The starting design is a 74-residue minibinder that lays its first strand alongside a strand of its target, the bacterial large ribosomal subunit protein uL22.

Target sequence: MEVKAQLRYARITARKMRLVAGLCKGMPVEKASYQLRFSPKRGAKVMSGLLDSAVSNAKEKGGIDVDNLYVKNILVDTGPMLKRFIPRSQGRATPVLKRMCHVTMILDEAK

Starting binder sequence: SEEEEERELMMRLLDIGEEMGFKFAVVIELDGKLELLAYWKGKPLKIKIILSLPAEEIIERHKKAMEEFKRENQ

The predicted pose of the binder on its target:
Amino acid sequence: MEVKAQLRYARITARKMRLVAGLCKGMPVEKASYQLRFSPKRGAKVMSGLLDSAVSNAKEKGGIDVDNLYVKNILVDTGPMLKRFIPRSQGRATPVLKRMCHVTMILDEAK
Amino acid sequence: SEEEEERELMMRLLDIGEEMGFKFAVVIELDGKLELLAYWKGKPLKIKIILSLPAEEIIERHKKAMEEFKRENQ
């Protein structure tokens, strides 16, 4: 039985988030959780939060052996780009572009 | 459109979190239910987003939850 969880509007590039996804893809959720909690990489915090939410949701549904869950796949998509401004002297503002991503995490029971 | 309004609301909620000093704010969707996840001093806060409410009420509940969390975790 698959458990699907989605995270939207993470303020990190899709490329950097895919590196974080590499810490958990294919791994049992216990190992993935450990790696994410102790990773210094940007985005590990939000990915850990997504994993925790997906595992908790699986527990609430019942009929799933949480000790047997693993991260089957993680899909990272480019999200919208935000245009922000940093104030400068004399009424000027500098545009700053903020990239975002969306993440889809799929958990499944190991055989 | 409803999709554009929903997106603008989500972005507003994320911006509010950043303005109040929360880090790593994102929207999580599980089984059609939405919640915001954000961190204050390394501690996670999850706030349910109930789209059937007026946008102004959603924003107000969000601000209150964040203010309470900051007081509890100073």

Binder residues V27 and E29 pair through backbone hydrogen bonds with target R8 and Q6. The binder's first helix gathers around target Y9 and offers acidic side chains to target R11 and R84, while its strands and loops rest against the target's helical surface from K45 to K61. All structures and binding effects described here are computed predictions, not experimental measurements. Each variant is made from, and compared with, the best design so far, called the baseline.

## Variant 1: E18D

Binder E18, in the first helix, forms a salt bridge with target R11. Does shortening it to aspartate hurt binding?

No, predicted binding is essentially unchanged. D18 still reaches target R11, although binder D15 loses its own bridge to that arginine. The shorter acid appears to be an adequate stand-in, and the starting design remains the baseline.

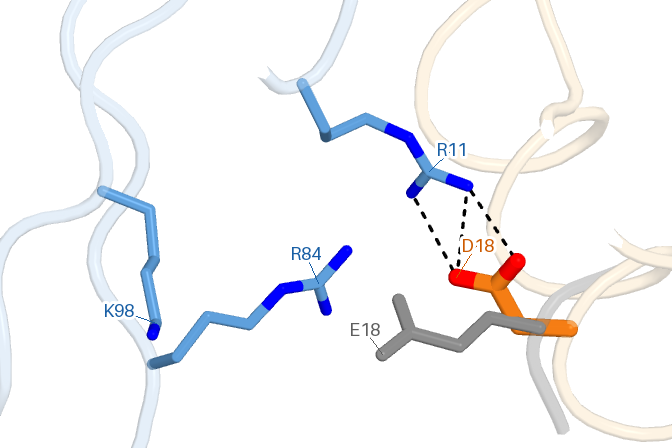
E18D is shown near target R11, R84 and K98, with the old side chain gray, the new one orange and the target's residues blue. Dashes in these pictures mark polar contacts in a single prediction; the text goes by what most predictions agree on, which may be fewer bonds.

## Variant 2: V26G

Binder V26, in the first strand, rests against target L7, A10 and V46. Is V26G, which removes the side chain, harmful or helpful to the complex?

Helpful, by prediction, and V26G enters the baseline. G26 only grazes target L7, R8 and Y9, but its neighbors rearrange: binder F24 leaves target K45 and meets Y9, and binder A25 settles against target V46. Binder L14 loses contact with target Y9, and binder D15 its bridge to target R11. Removing the valine may let the surrounding segment seat more comfortably.

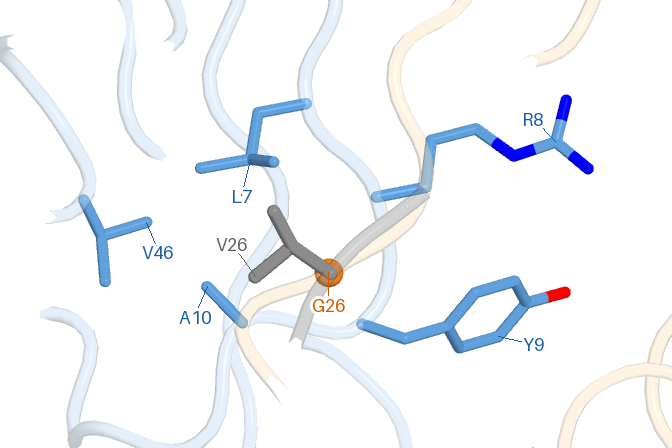
V26G is shown with target L7, R8, Y9, A10 and V46.

## Variant 3: I28R

In the baseline, binder I28 extends from the first strand to target L50 and S53. How would you describe the impact of I28R on binding?

Strongly negative, according to the prediction. R28 touches the same residues and hydrogen bonds to target S53, and binder E18 gains a bridge to target K98. However, binder K46 loses its bond to target S53, and binder A25 leaves target V46. The new polar contacts probably cannot repay the cost of placing a long, charged side chain against a leucine.

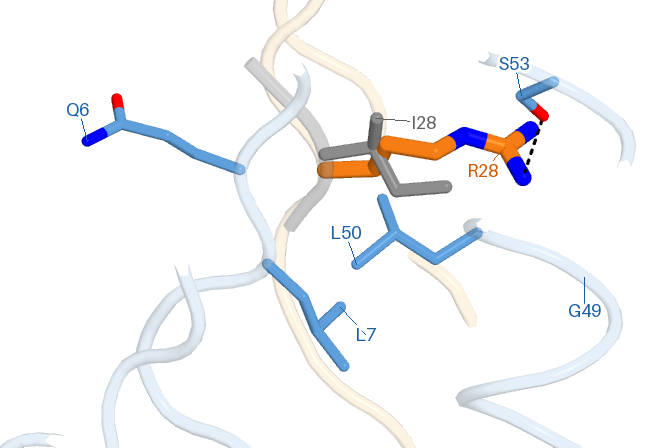
I28R is shown with target Q6, L7, G49, L50 and S53.

## Variant 4: I28A

Alanine is nonpolar like binder I28, which lies against target L50 and S53, but it is smaller. Is the I28A variant a poorer binder than the baseline?

Yes, it is predicted to be far poorer. A28 no longer reaches those helical residues and only brushes target Q6 and L7. Binder A25 and K46 again lose their contacts with target V46 and S53. Being nonpolar seems insufficient here without the bulk to fill the space.

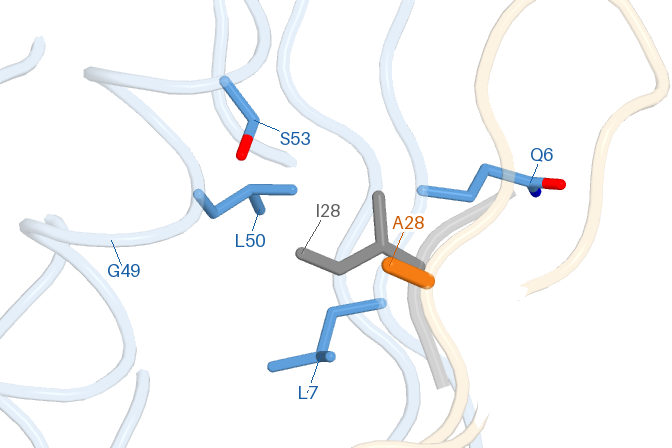
I28A appears beside target Q6, L7, G49, L50 and S53.

## Variant 5: L30K

Binder L30, at the end of the first strand, nestles among target A5, S53 and N57. Does L30K hurt binding?

Yes, it weakens predicted binding. K30 exchanges that packing for a hydrogen bond to target S56. Binder I28 also comes away from target L50 and S53, and binder D31 loses its bond to target N57. New contacts from the binder's first helix to target K98 and M100 do not compensate. The leucine likely keeps this end of the strand seated.

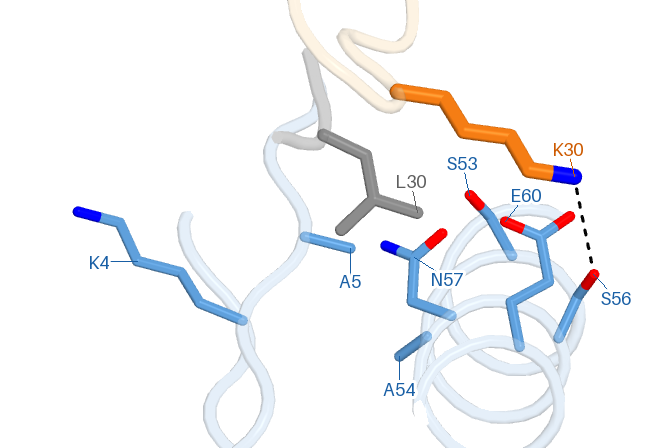
L30K is shown among target residues including A5, S53, S56 and N57.

## Variant 6: L14E

Binder L14, in the first helix, makes only glancing contact with target M100. Is L14E harmful or helpful to the complex?

Neither; the computed effect is roughly neutral, so L14 stays. E14 lies against target R11 and forms salt bridges with it and with target R84. An acid suits this basic patch, but the attraction may be offset by the cost of drawing charged groups away from water.

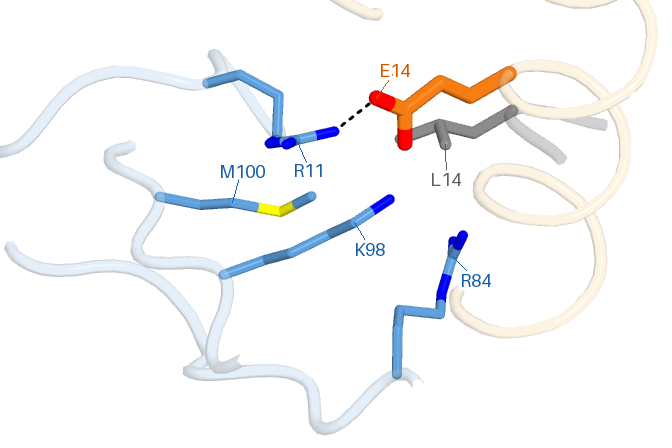
L14E is shown with target R11, R84, K98 and M100.

## Variant 7: I28W

I28W puts a large aromatic side chain where the binder's isoleucine meets target L50 and S53. How would you describe its impact on binding?

Severely negative, in the prediction. The variant cannot be placed reliably on the target, so there are no new contacts to interpret. One plausible explanation is that the rigid ring system does not fit the space that isoleucine occupies.

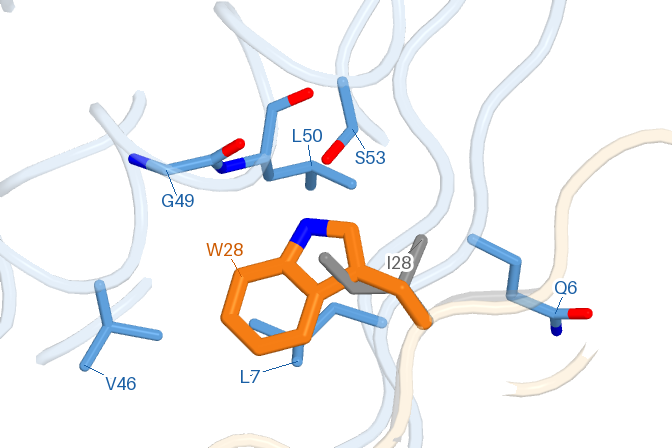
I28W is shown with target Q6, L7, V46, G49, L50 and S53.

## Variant 8: E6M

Binder E6, early in the first helix, forms a salt bridge with target R8. Is the E6M variant a poorer binder than the baseline?

No, it is modelled as equivalent, and the baseline stands. M6 scarcely reaches target R8, and binder E29 also loses its bridge to that arginine, but binder E3 forms one instead. With several acids nearby, the target's R8 seems able to change partners at little cost.

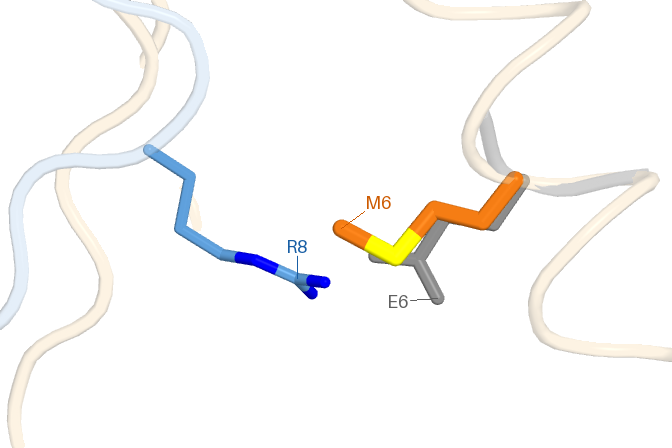
E6M is shown next to target R8.

## Variant 9: A25V

Binder A25, in the loop before the first strand, touches target V46. Does enlarging it to valine hurt binding?

Yes, binding is predicted to suffer. V25 still touches target V46, while binder R7 loses its contact with target Y9. The branched side chain may nudge the binder out of position, although the local contacts do not explain the result.

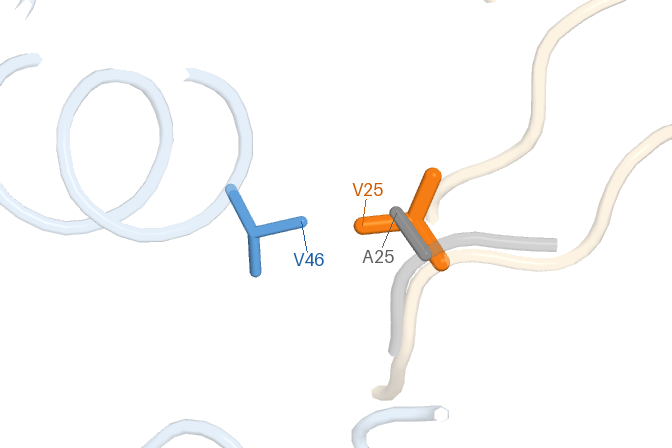
A25V is shown next to target V46.

## Variant 10: E29Q

Binder E29, in the first strand, pairs with target Q6 through its backbone and with target R8 through its charge. Is E29Q harmful or helpful to the complex?

Neither; predicted binding stays about level, and E29 is retained. The uncharged Q29 gives up the salt bridge but keeps the backbone hydrogen bond. This suggests that the bridge contributes little, in keeping with E6M.

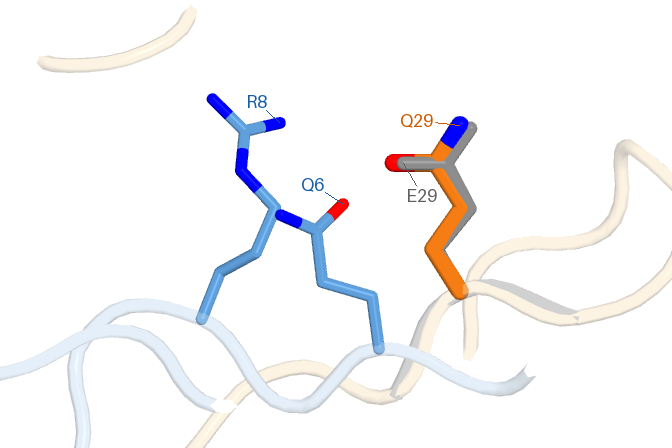
E29Q is shown with target Q6 and R8.

## Variant 11: E18A

In the current baseline, binder E18 in the first helix only skims target R11. How would you describe the impact of E18A on binding?

Negative, the prediction indicates. A18 has no lasting contact with the target, and binder E29 loses its bridge to target R8. That loss was tolerated in other variants, so the contacts offer no clear explanation. Since aspartate was acceptable here in the starting design, a negative charge near the target's basic patch may be useful even without a firm pairing.

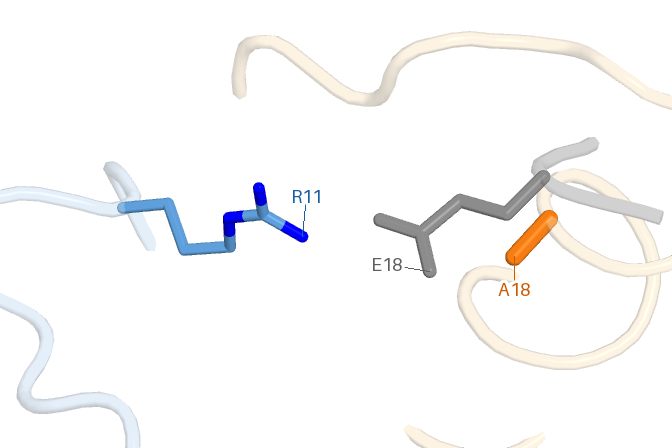
E18A is shown near target R11.

## Variant 12: V27D

Binder V27, in the first strand, bonds to the backbone of target R8 and leans on target Y9. Is the V27D variant a poorer binder than the baseline?

Yes, it is expected to bind much more weakly. Yet D27 keeps both the backbone bond and the tyrosine contact, and adds packing and a salt bridge with target R8. The contacts alone do not account for the drop. Aspartate favors strands less than valine does, and partly burying its charge beside an aromatic ring is probably costly.

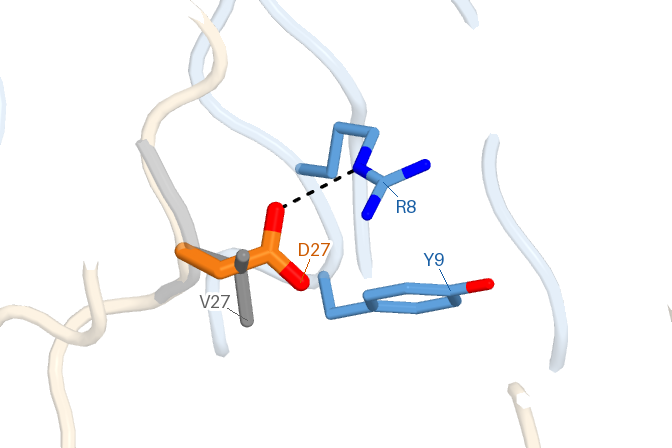
V27D is shown with target R8 and Y9.

## Variant 13: E29S

E29S places a small polar residue where the binder's glutamate bridges to target R8 and bonds to the backbone of target Q6. Does this substitution hurt binding?

No, computed binding is much the same, and the baseline is unchanged. Like glutamine, serine preserves the backbone bond and loses the bridge. The position seems to contribute mainly through strand pairing, with little dependence on side-chain length or charge.

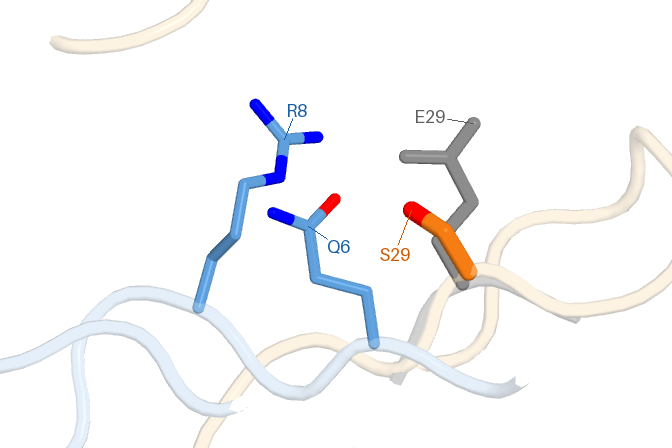
E29S appears beside target Q6 and R8.

## Variant 14: K46R

Binder K46, in the third strand, donates a hydrogen bond to target S53. Is K46R harmful or helpful to the complex?

Helpful, as modelled, and K46R joins V26G in the baseline. R46 keeps the bond to target S53 and also bonds to the backbone of target G49. Arginine's broad guanidinium group can donate hydrogen bonds in several directions, which likely lets it span neighboring turns of the target helix.

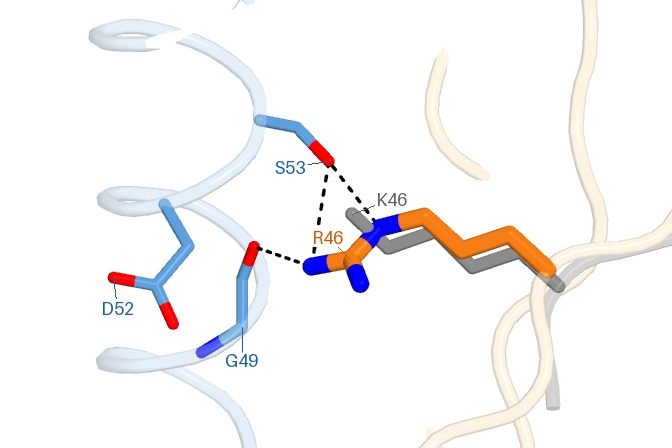
K46R is shown with target G49, D52 and S53.

## Variant 15: I28W alongside R46

With R46 now in the binder, its I28 still sits against target L50 and S53. How would you describe the impact of I28W in this setting?

Strongly negative, by prediction. W28 spreads across target L7, V46, G49 and L50, and the binder's first helix gains contacts with target K98 and M100. However, binder A25, L30 and D31 lose their respective contacts with target V46, A5 and N57, and D31 ends up near the like charge of target E60. The ring apparently makes room for itself at its neighbors' expense.

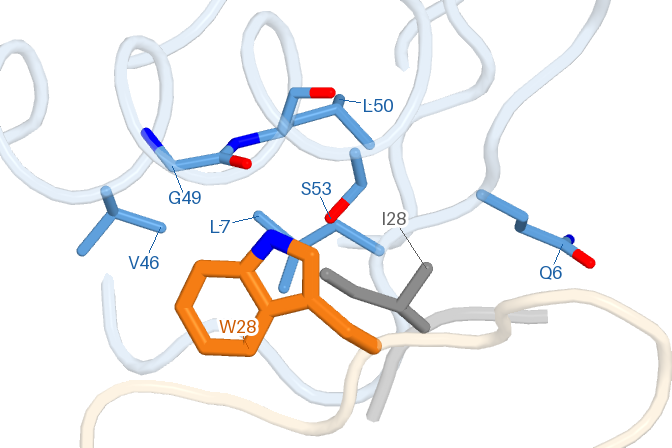
I28W appears among target Q6, L7, V46, G49, L50 and S53.

## Variant 16: R7Q

Binder R7, in the first helix, lies against target Y9 and P80. Is the R7Q variant a poorer binder than the baseline?

No, its predicted binding is equivalent, and R7 stays. Q7 touches the same target residues. The contact probably relies on the side chain's carbon stem, which glutamine also offers, more than on a positive charge.

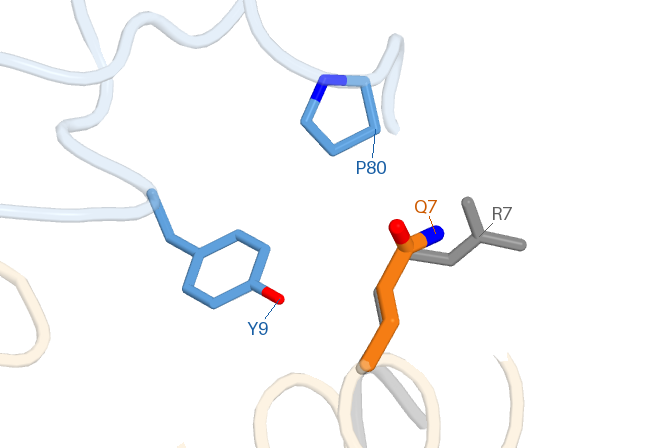
R7Q is shown with target Y9 and P80.

## Variant 17: F24D

Binder F24, in the loop before the first strand, contacts target Y9. Does replacing it with aspartate hurt binding?

No, it is predicted to help, and F24D is carried forward. D24 rests against target K45. Binder L14 regains target Y9, binder E18 bridges to target K98, and binder L37 meets target V46. Meanwhile, binder A25 leaves target V46, and the backbone of binder G42 loses a hydrogen bond to target K45. An acid plausibly suits the nearby lysine, though no salt bridge is seen, and the gain may owe as much to the wider resettling.

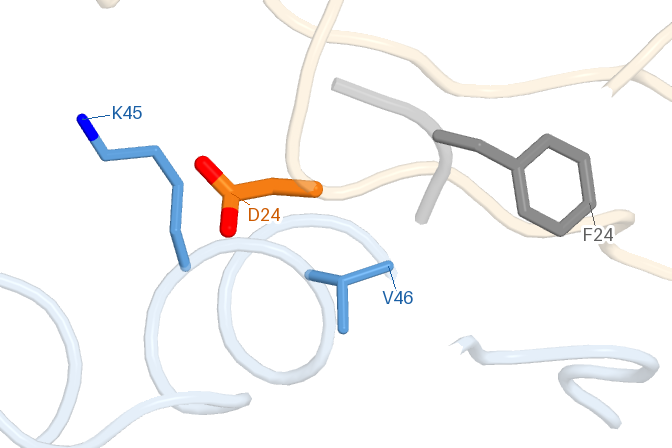
F24D is shown with target K45 and V46, with the old binder laid onto the new pose.

## Variant 18: L34D

Binder L34, in the second strand, is only just in contact with target R8. Is L34D harmful or helpful to the complex?

Neither; the prediction is roughly neutral, and the substitution is not kept. D34 forms a salt bridge with target R8. That arginine already has acidic partners in the baseline, so another probably adds little.

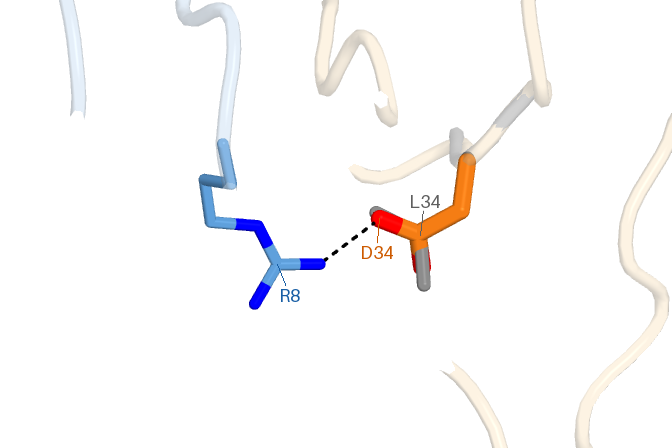
L34D is shown next to target R8.

## The final design

The best design combines V26G, K46R and F24D. It is predicted to bind far better than the starting design, and its interface is modelled with confidence.

Final binder sequence: SEEEEERELMMRLLDIGEEMGFKDAGVIELDGKLELLAYWKGKPLRIKIILSLPAEEIIERHKKAMEEFKRENQ

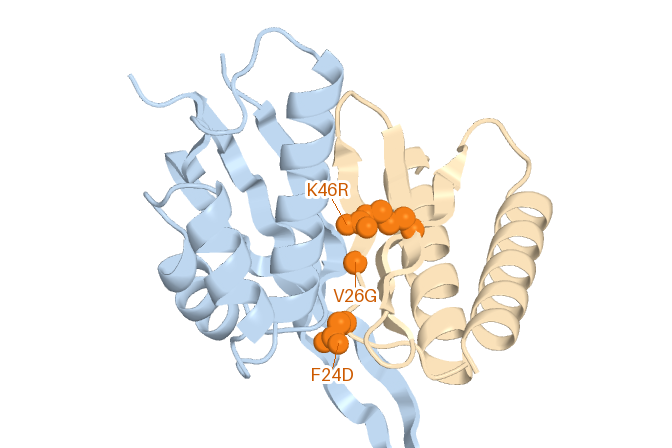
The whole final complex is shown with the target pale blue, the binder pale orange and the side chains that differ from the start as orange spheres.

## What this target wants from a binder

The predictions favor a binder strand that pairs with the backbone of target Q6 and R8 and carries well-fitted nonpolar side chains: valine at 27 against target Y9, isoleucine at 28 against target L50 and S53, and leucine at 30 among target A5, S53 and N57. Just ahead of these, they favor small binder residues, with aspartate at 24 beside target K45, alanine at 25 and glycine at 26. At binder position 46, arginine is preferred to lysine, probably because it bonds to both target G49 and S53.

The binder's first helix covers target Y9, and an acid at its position 18 is favored over alanine. Binder M10, M11, D31, L37 and Y39 also line the modelled interface, but their preferences are untested. Binder positions 6, 7, 14, 29 and 34 tolerate the substitutions tried.

The predictions argue against aspartate at binder position 27, lysine at 30, extra bulk at 25, and a much smaller, much larger or positively charged residue at 28. They give little reward for extra salt bridges to target R8, R11 or R84, and favor keeping the strand's close nonpolar fit over adding charged contacts.